Student: The target is an iron (metal) dependent repressor of the DtxR family, from Bacillota.

Target sequence: MTRSEQMKSIYRTFEDYLEAILIIKERQGYVRSTDVASQLGVSQPSVSYSVKRLMKRGFLTRDQNNMLILTDEGSEIARRTYDRHKQLEKIFISIGVDPETAREDACNVEHDLSEKTFQLLCRHFS

Starting nanobody: EVQLVESGGGLVQPGGSLRLSCAASRFTFSWHLMYWVRQAPGKGLEWVSEISAYGTTIKYPDSVKGRFTISRDNAKNTLYLQMNSLRPEDTAVYYCAADNLDSSSGGFEDLDLYRGQGTLVTVSS

The two are predicted to dock like this:
């Protein structure tokens, strides 16, 4: 794996974590590391590793109860990632894909689309 | 691969000012902590400044605090260092650097993976 491919994989992981934290927060009002592990289907050590990296870069912090909080910067990325997934999901539903399959496919495909391709798809189906 | 290109170095008298720029490309600039580091002749690499991805956290060592200002423009993929009240001991090659996202420590020791070629600053009468 090239350094460029490794870097893209890390960006993808960070985006998924930030989006997951946003979704959990909107669903239940607080975010524990165990909630993130369950949401993403990953181990607790993996969560701990990624949370540390995101906190160091200023995308996450913790409140007084040790719950995960998106910073303004983290929230912007999380919202953008969420919106990208929802736009793809909407496109897939519009061509006849059932909602559950559309959601799953949007999540999987989003990681493999260039920004240029994504923007063109959104424009075509707008 | 990651590309960082420093500019703005030169010869300046003590008490003078210079503004360094770093053009970043071939990576997502806004994800990265950014640094200025310097290497004086015959010495090791010294950390000079750190700025968070959106500029909300900024750090300086005591040696430059109050004289140097780091900033970034994520829309232009550019990092800046404003250097005021320059002293002869500020003479060094200045490097722009981006953190290594894959490193668990995230320290600036990984800067040679995401470091430019540098720009020379000489402070002399």
């Amino acid at each position: 794996m090239t350094r460029s491919e490794q870097m893209k994989s890390i960006y993808r992981t960070f985006e998924d974590y930030l989006e997951a934290i946003l979704i959990i927060k909107e669903r239940q009002g607080y975010v524990r590391s165990t909630d993130v592990a369950s949401q993403l289907g990953v181990s607790q050590p993996s969560v701990s590793y990624s949370v540390k990296r995101l906190m160091k870069r200023g995308f996450l912090t913790r409140d007084q109860n040790n719950m995960l909080i998106l910073t303004d910067e983290g929230s912007e990325i999380a919202r953008r990632t969420y919106d990208r997934h929802k736009q793809l999901e909407k496109i897939f539903i519009s061509i006849g894909v059932d909602p559950e399959t559309a959601r799953e496919d949007a999540c999987n495909v989003e990681h493999d689309l260039s920004e240029k391709t994504f923007q063109l798809l959104c424009r075509h189906f707008s | 691969e990651v590309q960082l290109v420093e500019s703005g170095g030169g010869l300046v008298q003590p008490g003078g000012s210079l503004r360094l720029s770093c053009a970043a490309s071939r990576f997502t600039f806004s994800w990265h902590l950014m640094y200025w580091v310097r290497q004086a002749p015959g010495k090791g690499l010294e950390w000079v400044s750190e700025i968070s991805a959106y500029g909300t956290t900024i750090k300086y060592p005591d040696s430059v605090k109050g004289r140097f200002t780091i900033s970034r423009d994520n829309a232009k993929n550019t990092l800046y260092l404003q250097m005021n009240s320059l002293r002869p001991e500020d003479t060094a090659v200045y490097y722009c650097a981006a953190d290594n996202l894959d490193s668990s420590s995230g320290g600036f020791e990984d800067l040679d993976l995401y470091r430019g070629q540098g720009t020379l600053v000489t402070v002399s009468s």

All structures and effects on binding here are computed predictions, not measurements.

The first design is L101F, numbering sequentially along each chain. In the binder's CDR3, L101 rests against target I10, Y11, F14 and R57, and its backbone hydrogen-bonds to R53. Does predicted binding get worse or better?

Tutor: Worse, most likely. No reliable pose emerges, so the starting design remains our template, the best so far. The site may be too tight for an aromatic ring.

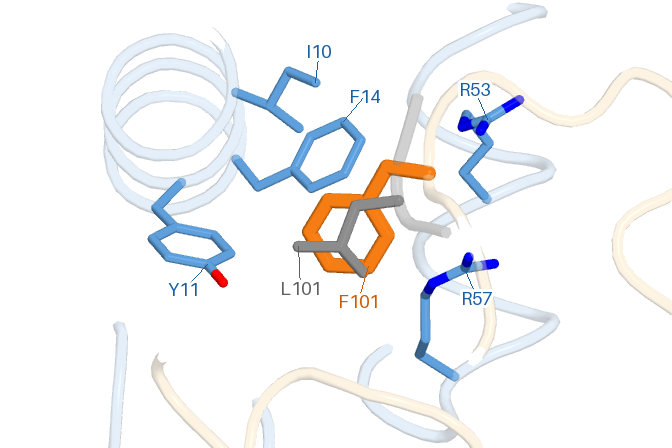
Binder mutation L101F, with the old side chain gray, the new one orange, and target I10, Y11, F14, R53 and R57 blue. Only one of the repeated predictions is pictured each time, with dashes for its possible hydrogen bonds; the text counts only contacts that most of the models share.

Student: Would L101Y, replacing the same leucine, weaken or strengthen the grip?

Tutor: It is predicted to weaken it greatly, with no trustworthy placement of the binder. Tyrosine probably brings both excess bulk and a hydroxyl that is costly to bury.

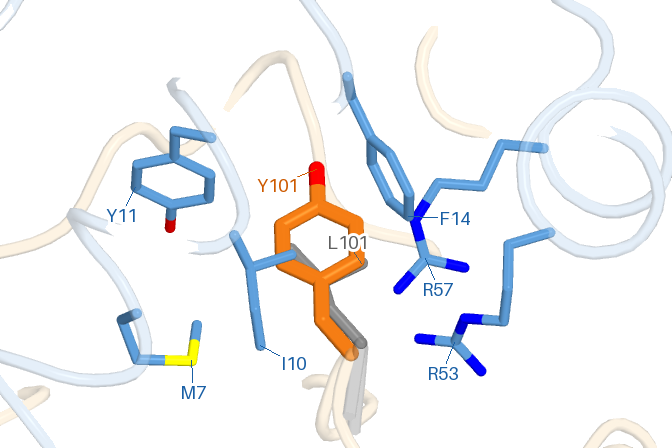
L101Y beside target M7, I10, Y11, F14, R53 and R57.

Student: In CDR1, T28 lies against target Y11 and hydrogen-bonds to it through its backbone. In CDR3, S103 only grazes target Y49 and R53. Do T28I and S103D together leave affinity intact?

Tutor: Predicted affinity actually increases, and this becomes the template. I28 keeps both interactions, while D103 leans on target R53 and forms salt bridges with K56 and R57. Some packing elsewhere is lost, including binder W31 against target L18. An acid plausibly suits this basic patch, and isoleucine the aromatic ring, but neither mutation can be credited alone.

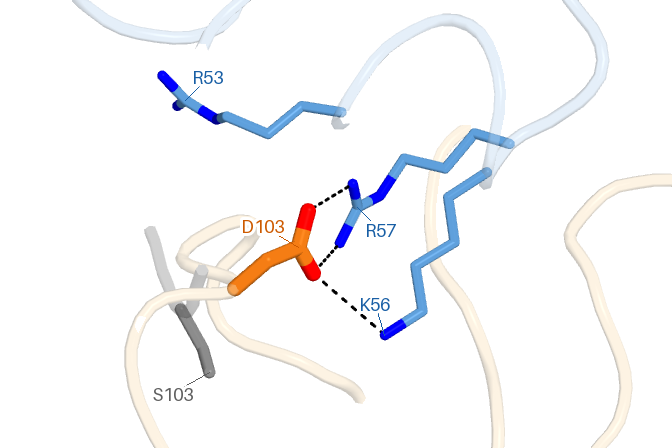
S103D beside target R53, K56 and R57.

Student: L33 in CDR1 sits against target K56 and R57. If we make L33V, do we lose affinity?

Tutor: No, predicted affinity is about the same, and the template stays. Valine hardly reaches those residues, though binder D103 now rests on target K56. A shorter hydrophobic side chain seems sufficient.

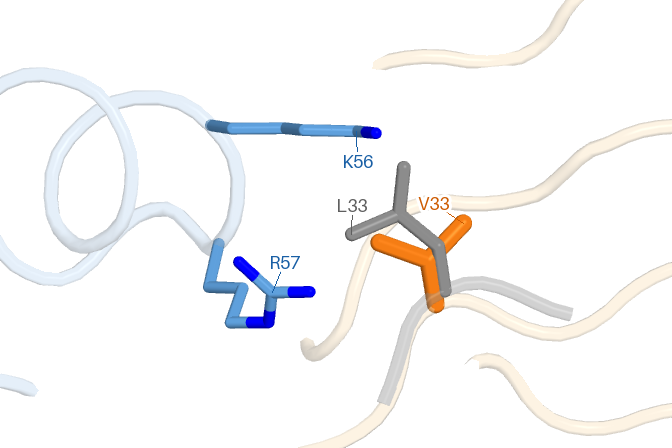
L33V beside target K56 and R57.

Student: The template's L101 contacts target I10, Y11 and R57 and keeps its backbone bond to R53. Is L101R predicted to bind more strongly?

Tutor: No, it is predicted to bind far more weakly, without a dependable pose. A long, charged side chain probably suits this hydrophobic patch poorly, especially with target arginines nearby.

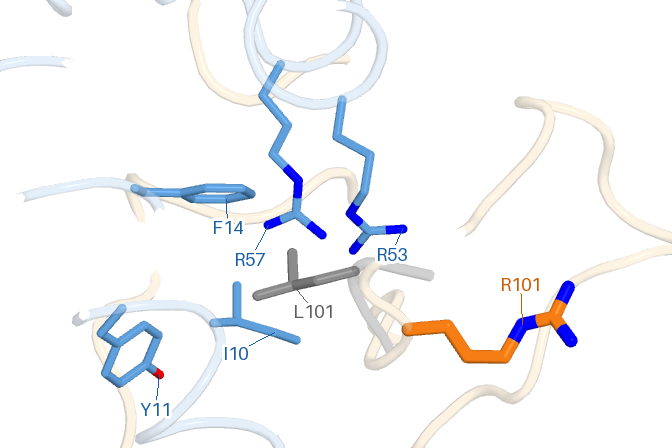
L101R beside target I10, Y11, F14, R53 and R57.

Student: Y54 in CDR2 touches target F59 and E73. Does binding get worse or better with Y54H?

Tutor: Better, by the prediction, so H54 joins the template. It keeps those contacts, adds target G58 and hydrogen-bonds to the backbone of target R57. The smaller ring may fit more closely where the target's helix gives way to a loop.

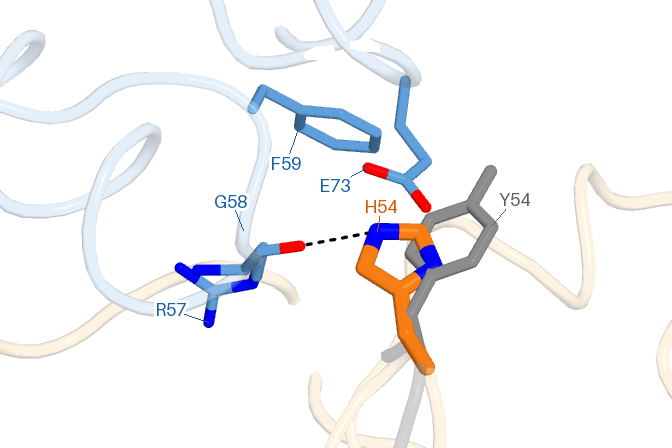
Y54H beside target R57, G58, F59 and E73.

Student: T56 in CDR2 has no lasting contact with the target. Does T56S weaken or strengthen the grip?

Tutor: Neither, the modelled grip is essentially unchanged, and the template keeps T56. Serine also stays clear of the target, which probably explains it, although binder H54 loses its bond to the target R57 backbone.

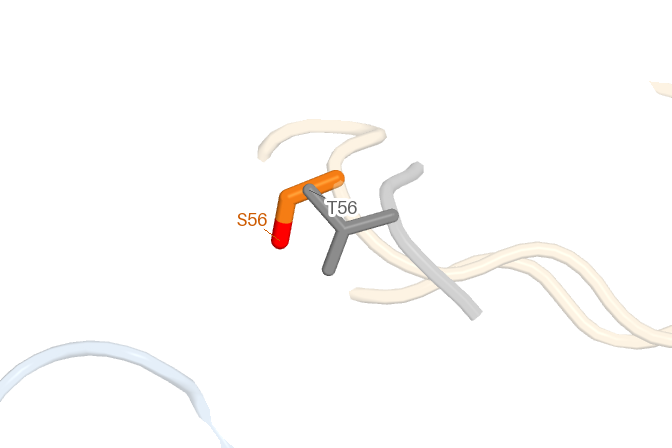
T56S, with no target residue near enough to draw.

Student: With H54 in place, binder L101 still touches target I10, Y11, R53 and R57. Does L101R leave affinity intact on this template?

Tutor: No, predicted affinity drops sharply, again with no convincing pose. The change in CDR2 apparently cannot offset a charge in this hydrophobic site.

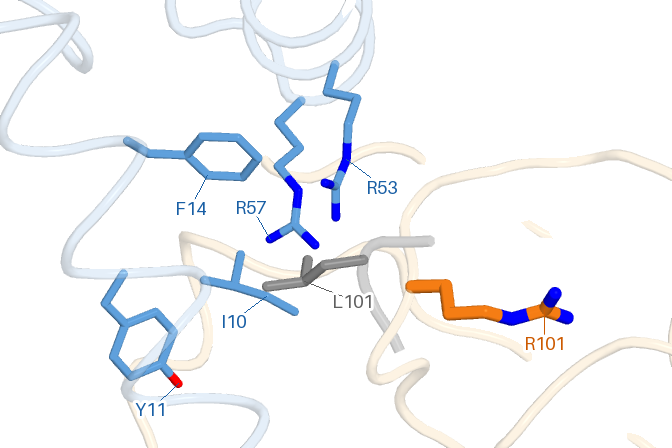
L101R among target I10, Y11, F14, R53 and R57.

Student: If we make L33G, removing the binder side chain that lies against target K56 and R57, do we lose affinity?

Tutor: Yes, predicted affinity falls. Glycine only brushes target R57. Binder W31 and Y114 gain hydrogen bonds, but binder H54 loses target F59, and binder D102 its bond to target Y49. Since valine is tolerated, this position probably needs some hydrophobic bulk, or a less flexible backbone than glycine gives.

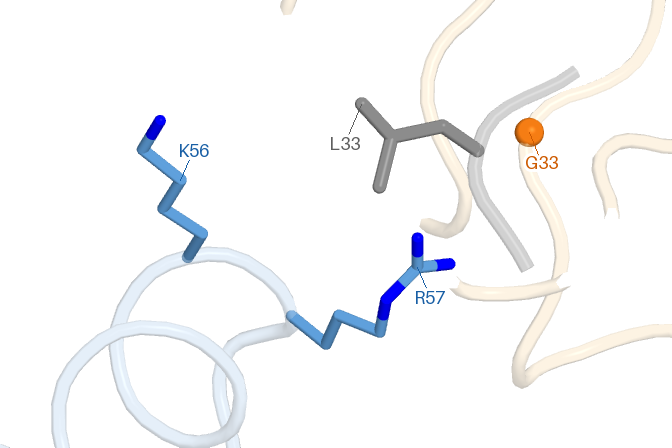
L33G beside target K56 and R57.

Student: Binder H54 bonds to the target R57 backbone and touches G58, F59 and E73. Is H54S predicted to bind more strongly?

Tutor: Yes, it is expected to, and it becomes the template. Serine keeps the packing, hydrogen-bonds to the backbones of target R57 and G58, and adds a backbone-to-backbone bond with R57. The backbones of binder W31 and A53 also bond to target R57, and W31 regains target L18. Binder L101 loses target R57, and binder D102 its bond to target Y49. The small side chain seems to let the two backbones draw together.

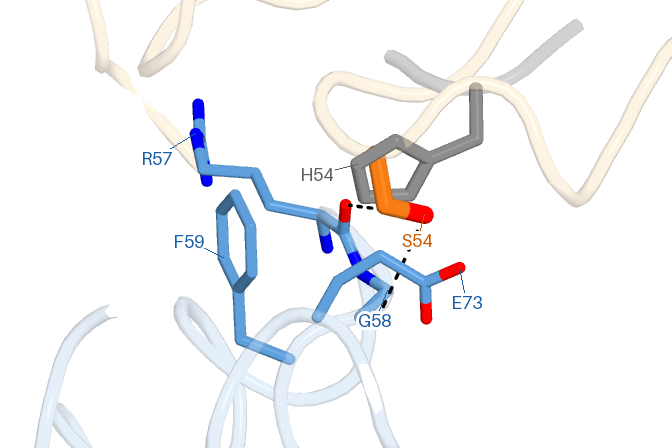
H54S beside target R57, G58, F59 and E73.

Student: Binder S54 now nestles against target R57, G58, F59 and E73. Does binding get worse or better with S54F?

Tutor: Worse, according to the prediction. Phenylalanine touches target F59 and E73, but serine's hydrogen bonds disappear, as do those from binder W31 and A53 to target R57. A large ring probably holds the backbones apart.

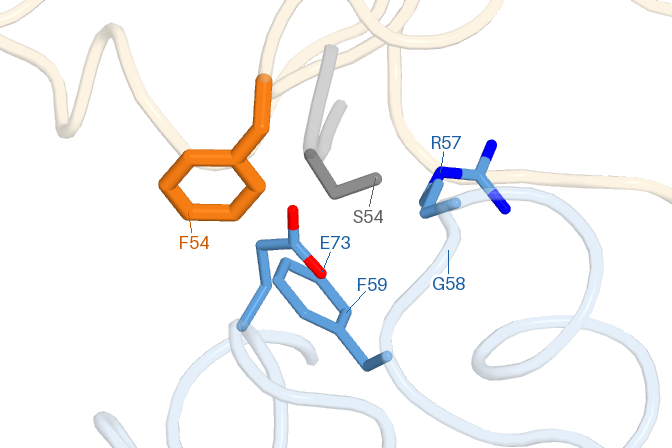
S54F beside target R57, G58, F59 and E73.

Student: Does L33Q, replacing the leucine against target K56 and R57, weaken or strengthen the grip?

Tutor: It weakens the predicted grip severely, leaving no credible pose. Leucine presumably covers the hydrocarbon stems of those charged residues, a job that a polar amide does badly.

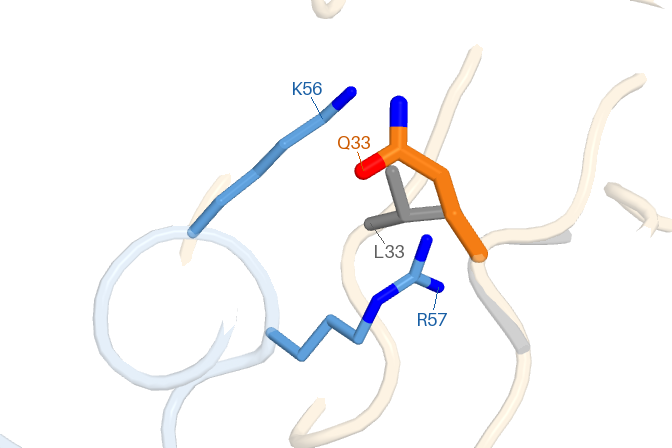
L33Q beside target K56 and R57.

Student: Binder S54 bonds to the backbones of target R57 and G58, while D99 in CDR3 forms a salt bridge with that arginine. Do S54T and D99K together leave affinity intact?

Tutor: No, computed affinity drops steeply, and the binder cannot be placed reliably. Lysine may repel target R57, and threonine's extra methyl may crowd the loop, but this design cannot separate the two.

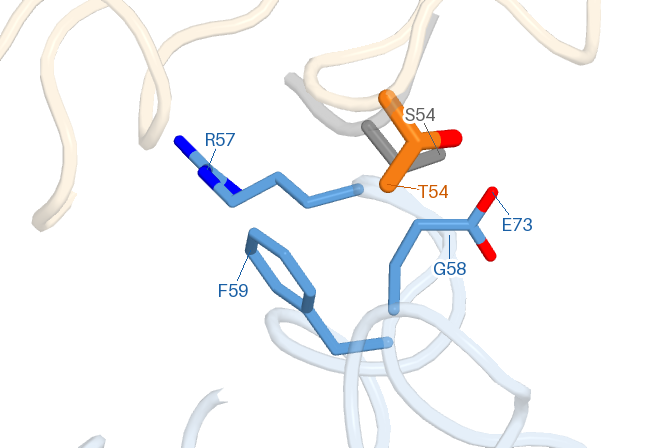
S54T beside target R57, G58, F59 and E73.

Student: F27 in CDR1 skims target M7 and Y11. Binder L101 rests on target I10 and Y11, with its backbone bonded to R53. If we make F27R and L101W, do we lose affinity?

Tutor: Yes, predicted affinity falls a long way, with no dependable pose. An oversized tryptophan would be consistent with the other aromatics at 101, though F27R may contribute too.

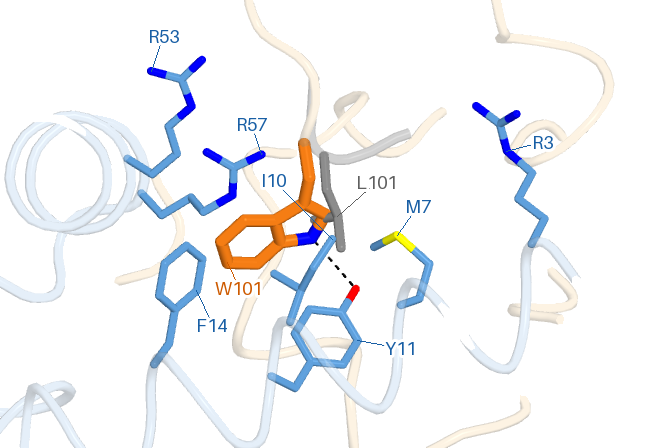
L101W beside target residues including I10, Y11, F14 and R53.

Student: Y114 in CDR3 hydrogen-bonds to target R3, and binder F27 has only those glancing contacts. Is F27T with Y114W predicted to bind more strongly?

Tutor: No, far more weakly in the prediction. T27 gains a hydrogen bond to target Y11, W114 rests on target R3 without the old bond, and binder H32 loses its packing against target Y11. These modest shifts do not clearly explain so large a drop, and neither mutation is isolated.

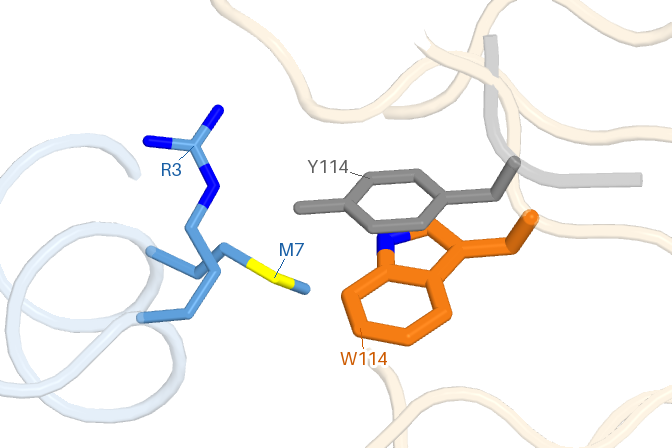
Y114W beside target R3 and M7.

Student: Binder D103 forms salt bridges with target R53, K56 and R57. Does binding get worse or better with D103N?

Tutor: Most likely neither, as predicted binding is comparable, and the template keeps D103. Asparagine merely grazes target Y49 and R53, and binder Y114 loses its bond to target R3. The bridges seem dispensable here, perhaps because water competes for them, which cautions against crediting S103D for the earlier gain.

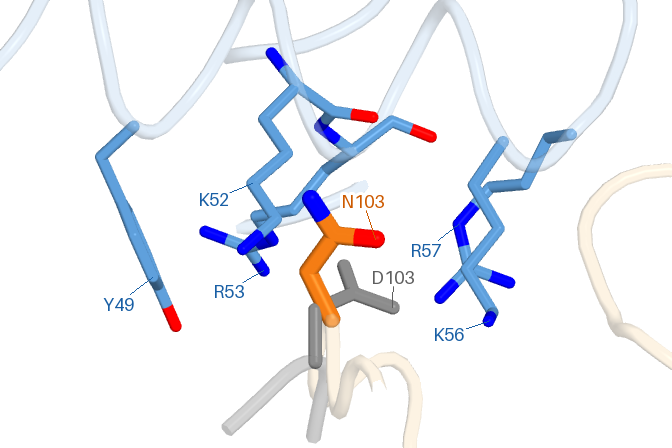
D103N beside target Y49, K52, R53, K56 and R57.

Student: Binder L33 lies against target K56 and R57, and binder Y114 bonds to target R3. Do L33A and Y114V together weaken or strengthen the grip?

Tutor: They weaken the modelled grip greatly. A33 scarcely reaches target R57, and V114 makes no lasting contact. Binder A53 and S54 also lose bonds to the backbones of target R57 and G58, respectively. Shortening both side chains may loosen the fit, though each one's share is unknown.

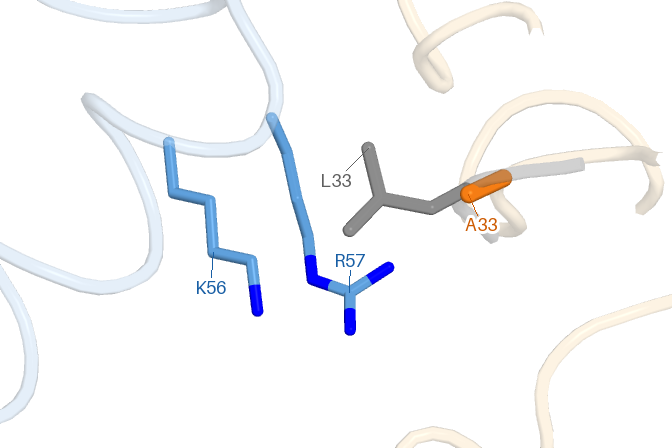
L33A beside target K56 and R57.

Student: Binder D99 has its salt bridge with target R57. Does D99N alone leave affinity intact?

Tutor: No, predicted affinity drops heavily, and no reliable pose remains. Asparagine is nearly the same size but neutral, so the negative charge probably matters here much more than at 103.

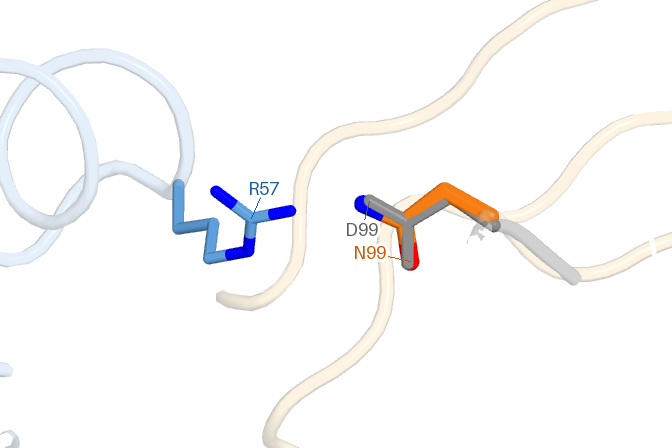
D99N laid onto the template's pose, beside target R57.

Student: Which design ranks best overall?

Tutor: The template carrying T28I, S103D and Y54S relative to the start. It is predicted to bind far better than the starting design, with a confidently modelled interface.

Its sequence: EVQLVESGGGLVQPGGSLRLSCAASRFIFSWHLMYWVRQAPGKGLEWVSEISASGTTIKYPDSVKGRFTISRDNAKNTLYLQMNSLRPEDTAVYYCAADNLDDSSGGFEDLDLYRGQGTLVTVSS

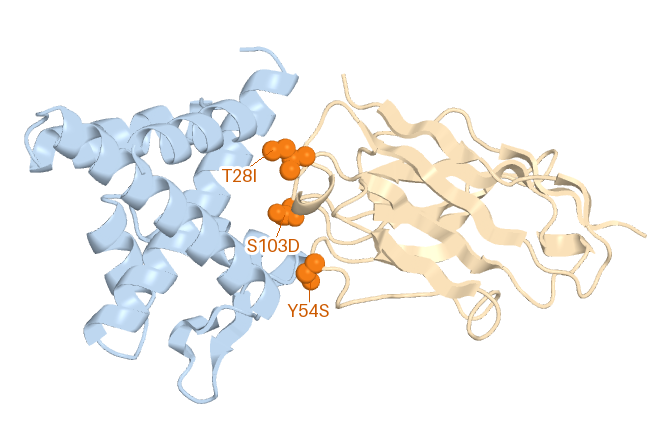
The whole final complex, with the target pale blue, the binder pale orange and side chains that differ from the start as orange spheres.

Student: What does this target want from a binder?

Tutor: The predictions favor leucine at binder position 101 against target I10 and Y11, aspartate at 99 facing target R57, and a medium hydrophobic residue, leucine or valine, at 33. At 54 they favor a small polar serine, which seems to let CDR2 bond to the target backbone at R57 and G58.

Binder I28, W31 and H32 gather around target Y11, with W31 also reaching F14, L18, F59 and I77, though no design isolates their contributions. Binder position 103 accepts aspartate or asparagine, and 56 threonine or serine.

The predictions argue against aromatics or arginine at 101, losing the charge at 99, glycine or glutamine at 33, and large rings at 54. Binder F27 and Y114 are safest retained, although that evidence comes only from paired mutations.